# Designing a nanobody against KptA

The target is KptA, a putative RNA 2'-phosphotransferase from Nostoc.

Target sequence: MSDSRLVKISKYLSKYLRHTPDAIGIKLAPSGWVAVDELLTACAKNKFPISRQKLEAVVESNEKQRFSFDSTGTLIRANQGHSIKVDLQVSAQ

Starting nanobody, numbered sequentially along the chain: QVQLVESGGGLVQAGGSLRLSCAASGFTISNAFLAWYRQAPGKEREWVAAISSYRGITKYADSVKGRFTISRDNAKNTVYLQMNSLKPEDTAVYYCYVYDTGPYWGQGTQVTVSA

All structures and binding outcomes here are computed, and none comes from an experiment.

## Around the binding loops

We begin with F33->W + Y54->K + I57->K + P103->N, which is expected to reduce affinity sharply relative to the starting design, our initial template. In the template, CDR1 residue F33 rests against the target's R52 and G73, and CDR2 residue Y54 lies along its Q53, E56 and A57. The binder's I57 grazes target E60, and P103 in CDR3 meets target D37. The variant has no reliable pose, so we cannot tell which mutation does the damage.

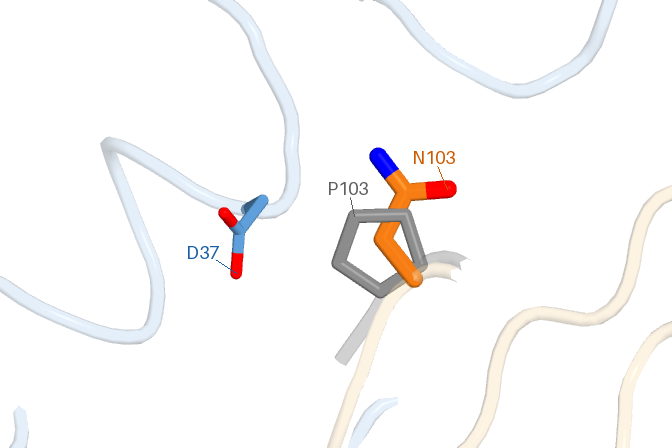
P103->N is overlaid on the template's pose near target D37, with the old side chain gray, the new one orange and target residues blue. Each close-up shows one of several predicted models, with close polar atoms joined by dashes; only those that persist from model to model count as bonds in the text.

The single mutation S52->D also comes out far behind in the prediction. The binder's S52, in CDR2, sits at the edge of contact with the target's E56 and E60. No dependable pose emerges, but a carboxylate beside two glutamates would plausibly be repelled.

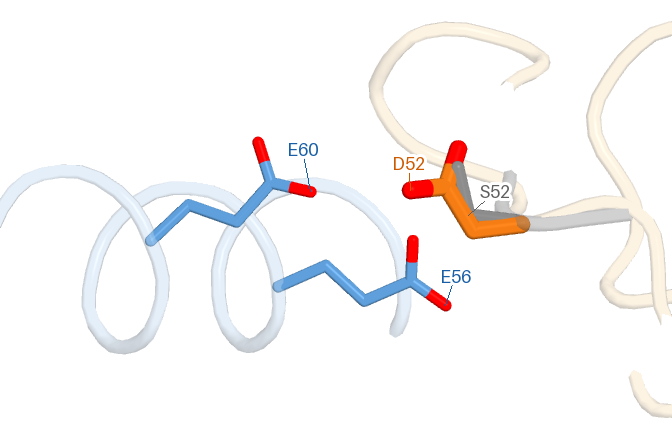
S52->D is overlaid on the template's pose beside target E56 and E60.

With Y54->V, the modelled interaction gets much weaker. The tyrosine covers Q53, E56 and A57 on a target helix, while its backbone hydrogen-bonds to E56. Valine's placement is uncertain, but such a short, branched side chain probably cannot cover the same surface.

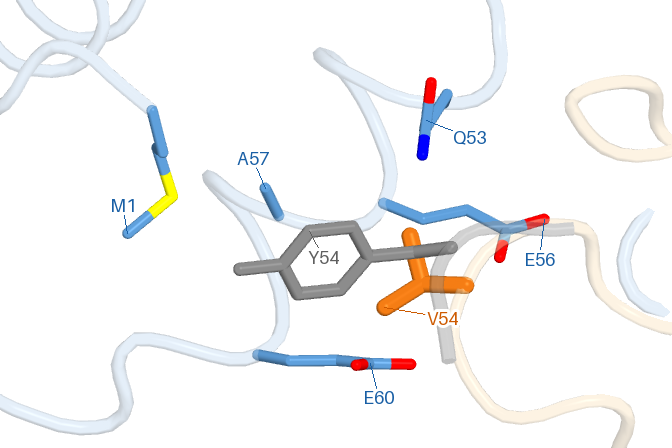
Y54->V is shown with target Q53, E56, A57 and E60.

In CDR3, Y97->R is predicted to destabilize the complex. The binder's Y97 leans on T74 in a target loop, and the arginine variant finds no convincing pose. Trading a rigid ring for a flexible, charged chain may sacrifice that fit.

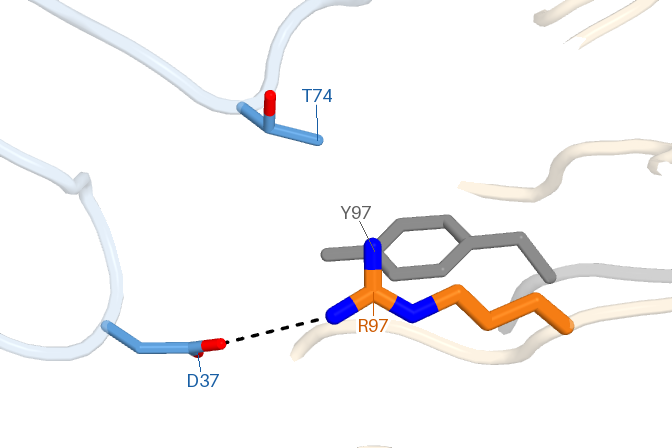
Y97->R is shown with target D37 and T74.

S53->H is expected to cost a great deal of affinity. This CDR2 serine hydrogen-bonds to the target's Q53 and E56 through its backbone, and to E56 through its hydroxyl. The variant cannot be docked with confidence, perhaps because a histidine ring is too bulky for so close an approach.

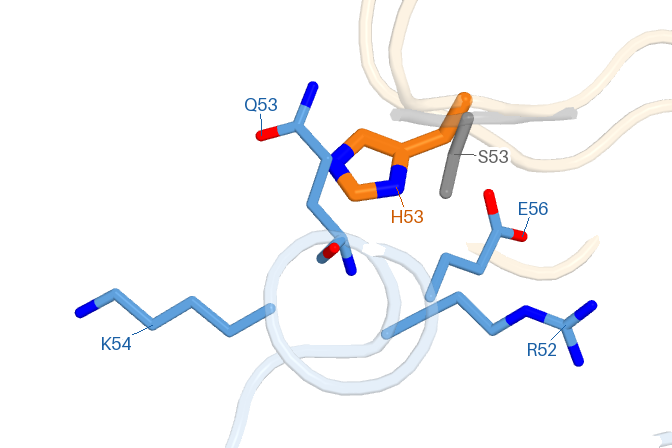
S53->H is overlaid on the template's pose near target R52, Q53 and E56.

The pair S52->L + Y54->T falls far behind the template in the prediction, again without a settled pose. Leucine brings hydrophobic bulk to the spot beside target E56 and E60, while threonine removes the ring that lies on the helix. Either could be responsible, though valine has already suggested that a short side chain suits position 54 poorly.

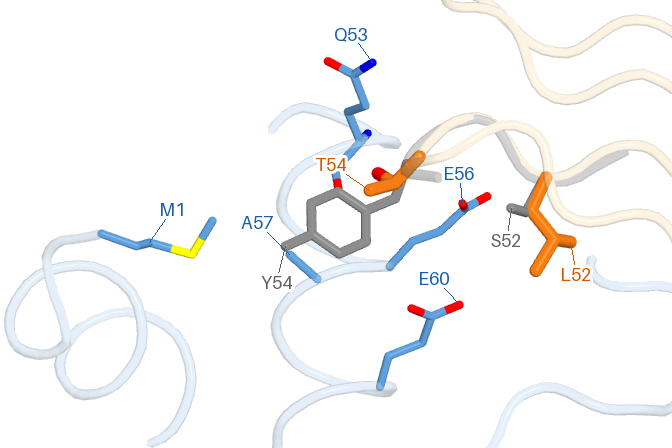
S52->L + Y54->T is overlaid on the template's pose near target Q53, E56, A57 and E60.

Y99->N weakens the modelled interaction. This CDR3 tyrosine hydrogen-bonds to the target's D37 and nestles against D37, L40 and R52. Asparagine can also form hydrogen bonds, but it probably lacks the reach and nonpolar surface to span this patch, and its pose remains unresolved.

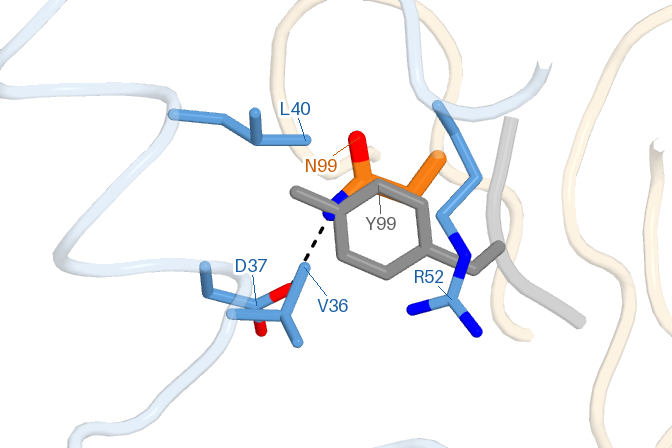
Y99->N is shown with target V36, D37, L40 and R52.

For N31->F + Y97->G, the prediction is a large loss of affinity. CDR1 residue N31 only brushes the target's Q53, and here it becomes a large hydrophobic ring, while glycine removes the side chain that meets target T74. With no trustworthy pose, we cannot separate their effects. The starting design is still the template.

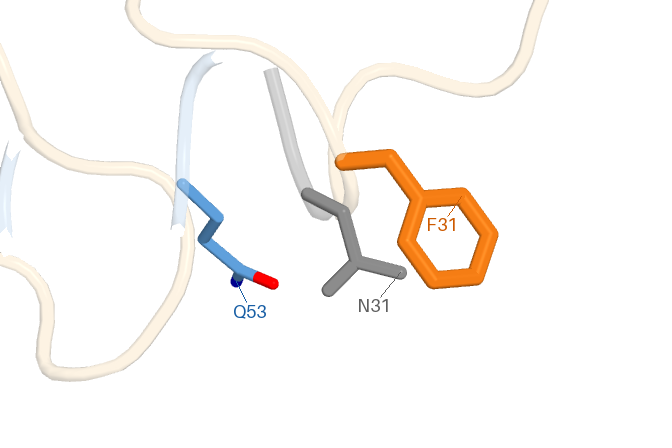
N31->F is overlaid on the template's pose beside target Q53.

## The E56–E60 helix and the S71–T74 loop

S52->T is expected to enhance affinity. Where serine only skims the target's E56 and E60, threonine settles against E56. Its extra methyl group likely fills a little space while keeping the residue small, polar and uncharged. T52 enters the template.

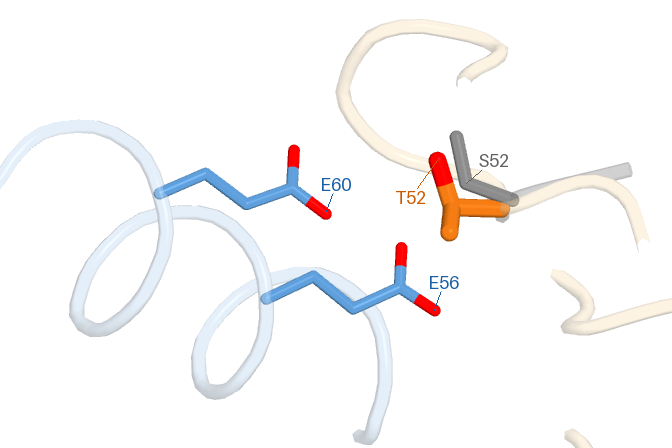
S52->T is shown with target E56 and E60.

A50->S comes out ahead in the prediction. This CDR2 residue stays peripheral: alanine grazes the target's T72, and serine grazes both S71 and T72. The clearer changes are elsewhere, as the binder's T52 and the backbone of its R55 gain hydrogen bonds to target E60, while binder S53 eases away from target Q53. The benefit may therefore come from a small shift of the loop. We carry S50 forward.

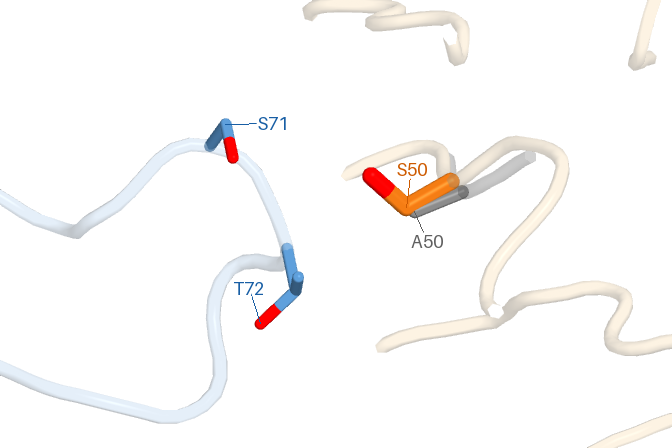
A50->S is shown with target S71 and T72.

F33->Y + K59->N is predicted to stabilize the complex further. Y33 keeps the ring's contacts with the target's R52 and G73, extends to T74, and hydrogen-bonds to the backbone of T72. In CDR2, N59 makes only slight contact with target S71, which the lysine rested against. The binder's D100 also gains a backbone-to-backbone hydrogen bond with target R52, while the recently gained bonds to E60 disappear. The new tyrosine hydroxyl is an attractive explanation, but these mutations are not tested separately. Both join the template.

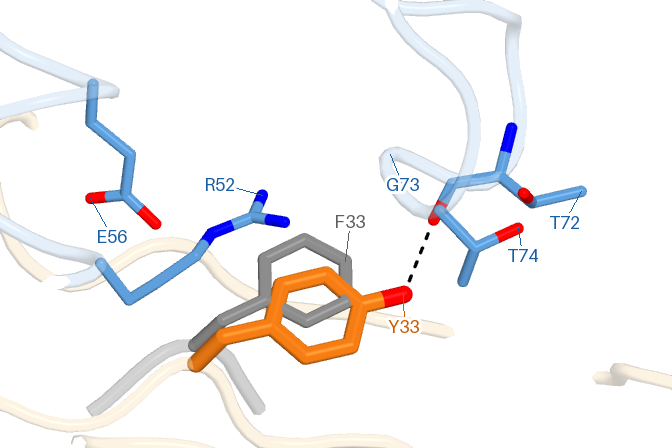
F33->Y is shown with target R52, T72, G73 and T74.

With T52->S + R55->G, the modelled interaction becomes far weaker and the pose uncertain. In the template, T52 touches the target's E56, and R55 lies against its E60 and hydrogen-bonds to that residue's backbone. Glycine removes a positive charge facing an acidic patch and may loosen CDR2. However, the serine undoes an earlier predicted gain, so we cannot blame glycine alone.

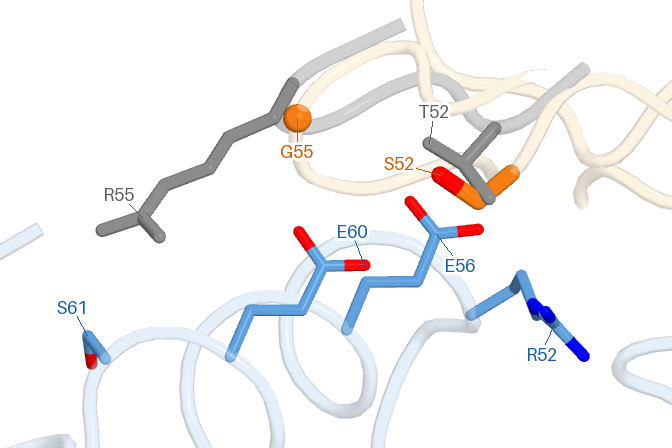
T52->S + R55->G is overlaid on the template's pose near target E56 and E60.

## The D37 patch and the neighboring helix

S30->L + S53->T + R55->Q + Y99->Q comes out behind in the prediction, though here we have a pose to inspect. In CDR1, L30 loses the serine's glancing contact with target Q53. T53 presses against the target's R52, Q53 and E56 and keeps the backbone hydrogen bond to E56, but loses the side-chain one. Q55 still touches target E60 without bonding to its backbone. Q99 hydrogen-bonds to target D37 and R52, but no longer lies snugly against D37. The binder's Y33, T52 and I57 also lose contacts, so the new bond to R52 apparently does not offset the combined losses.

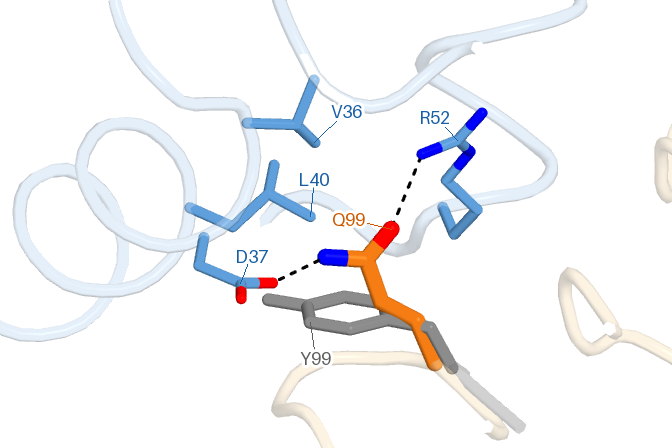
Y99->Q is shown with target V36, D37, L40 and R52.

S53->D is predicted to destabilize the complex severely. The serine hydroxyl can donate a hydrogen bond to the target's E56, whereas aspartate would present a like charge. The variant has no clear pose, so repulsion is an inference, but it echoes what we saw at binder position 52.

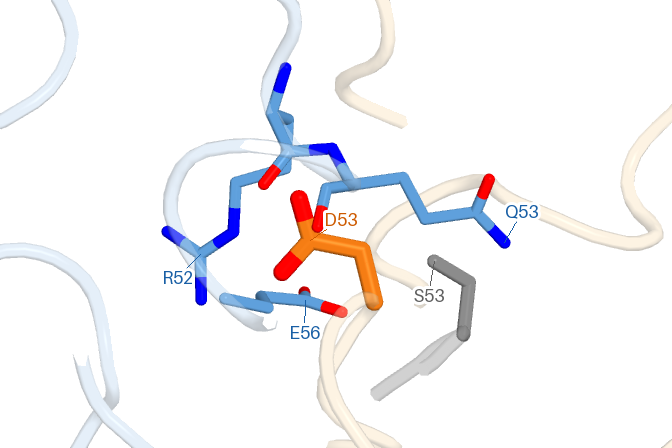
S53->D is overlaid on the template's pose near target R52, Q53 and E56.

On its own, Y99->M is expected to reduce affinity greatly. Methionine lies against the target's V36 and D37, but gives up the tyrosine's hydrogen bond to D37 and its contact with target R52. The binder's I57 also slips off target E60. In this setting, the flexible side chain seems to cover too little of the patch to repay those losses. Y99 stays in the template.

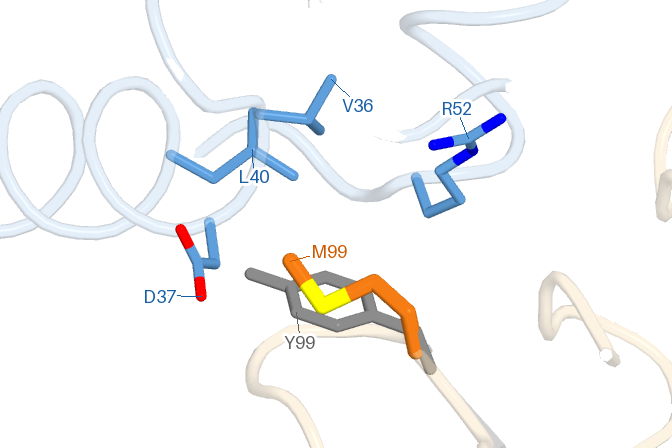
Y99->M is shown with target V36, D37, L40 and R52.

The combination S50->A + I57->T + Y99->M + P103->Y strengthens the modelled interaction. This time M99 spans the target's V36, D37, L40 and R52, and Y103 sits against D37, which proline only grazed. A50 and T57 make no lasting contact, giving up a light touch on target T72 and the contact with E60, respectively. The binder's S53 draws close to target Q53 and hydrogen-bonds to it, while T52 loosens from E56.

Notice that the same methionine is predicted to be very costly alone, yet belongs to a favorable set here. Its fit probably depends on its surroundings, perhaps including Y103, although no single mutation can take the credit. All four go into the template.

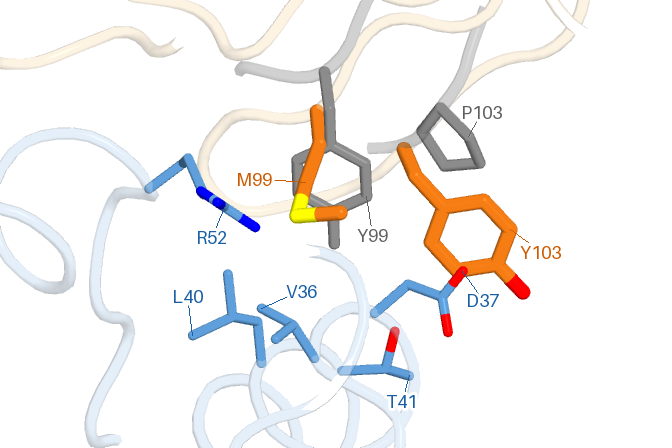
Y99->M + P103->Y is shown with target V36, D37, L40, T41 and R52.

## CDR1 and CDR2 along the R52–E60 helix

T52->S leaves predicted affinity essentially unchanged. Both side chains only skim the target's E56, and the binder's N59 picks up a hydrogen bond to the backbone of target S71. Threonine's earlier advantage seems to depend on a close contact that this template no longer makes. The result also points tentatively toward R55->G as the main problem in the earlier pair, although that template was different. We keep T52.

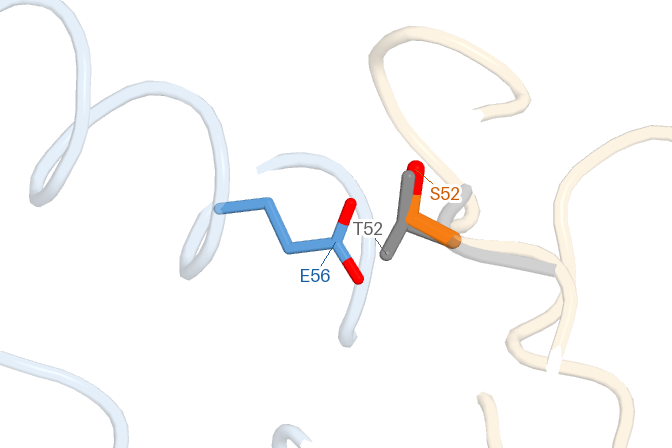
T52->S is shown beside target E56.

N31->D + Y33->L is expected to lower affinity. The template's N31 hydrogen-bonds to the target's Q53, and D31 stays against that residue but bonds backbone to backbone instead. L33 retains the contacts with target R52 and G73, yet loses T74 and the hydrogen bond to the T72 backbone. The binder's S53 also lets go of target Q53, while W47, T52 and R55 gain contacts. Losing the tyrosine's reach is a plausible cause, but the aspartate may contribute. The template stands.

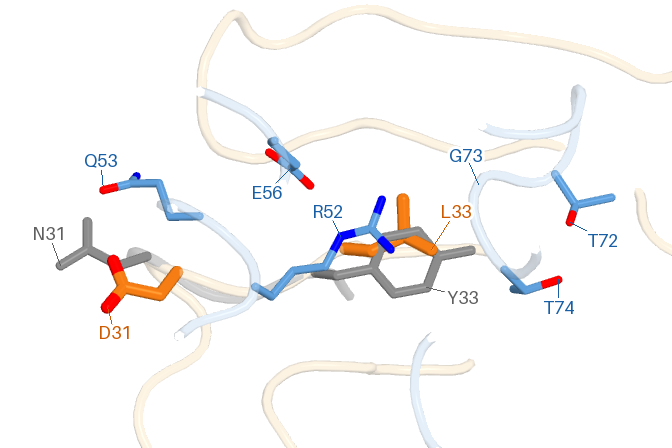
N31->D + Y33->L is shown with target R52, Q53, T72, G73 and T74.

Y33->W + S53->V + Y97->R + Y103->F comes out far behind in the prediction, with no credible pose. Each mutation removes a hydroxyl. In the template, Y33 hydrogen-bonds to the target's T72 backbone, S53 to its Q53 and E56, and Y97 now to its D37, where Y103 also rests. Disturbing so much of this network could explain the result, but we cannot apportion the loss.

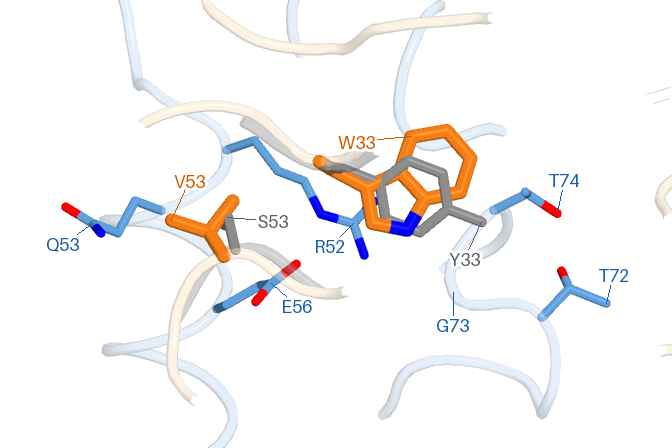
Y33->W + S53->V is overlaid on the template's pose near target R52, Q53, E56 and T72 through T74.

## What the target asks of a binder

The best design overall is the template we now hold, which carries F33->Y + S52->T + I57->T + K59->N + Y99->M + P103->Y. It has a confidently modelled interface and is predicted to bind far more strongly than the starting nanobody.

Final sequence: QVQLVESGGGLVQAGGSLRLSCAASGFTISNAYLAWYRQAPGKEREWVAAITSYRGTTNYADSVKGRFTISRDNAKNTVYLQMNSLKPEDTAVYYCYVMDTGYYWGQGTQVTVSA

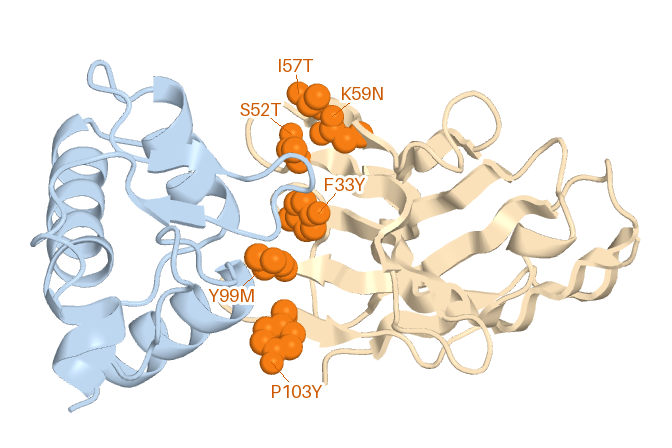
The final complex shows the target in pale blue and the binder in pale orange, with side chains that differ from the start as orange spheres.

Along the target helix from Q53 to E60, the predictions favor a small hydrogen-bonding serine at binder position 53, a broad tyrosine ring at 54, and a small, neutral threonine or serine at 52. They also support keeping R55, which forms a salt bridge with target E60, and N31, which bonds to target Q53, though neither is tested alone.

At the target's T72–T74 loop, the favored designs have tyrosine at binder position 33, with its ring against target R52 and G73 and its hydroxyl reaching the T72 backbone. Framework residue W47 also rests on T72.

Around the target's V36, D37 and L40, the predictions favor tyrosine at binder position 97 and a side chain at 99 with enough reach to meet target R52 as well. Tyrosine serves there, and methionine is favored only with its accompanying mutations, which include Y103. Nearby, the binder's D100 backbone bonds to target R52, and T101 touches target S51.

The predictions argue against acidic residues at binder positions 52 and 53, a bulky ring at 53, short side chains at 54 or 99, and arginine at 97. They also show that a mutation's value can change with the rest of the binder, so each is best judged in the design that will carry it.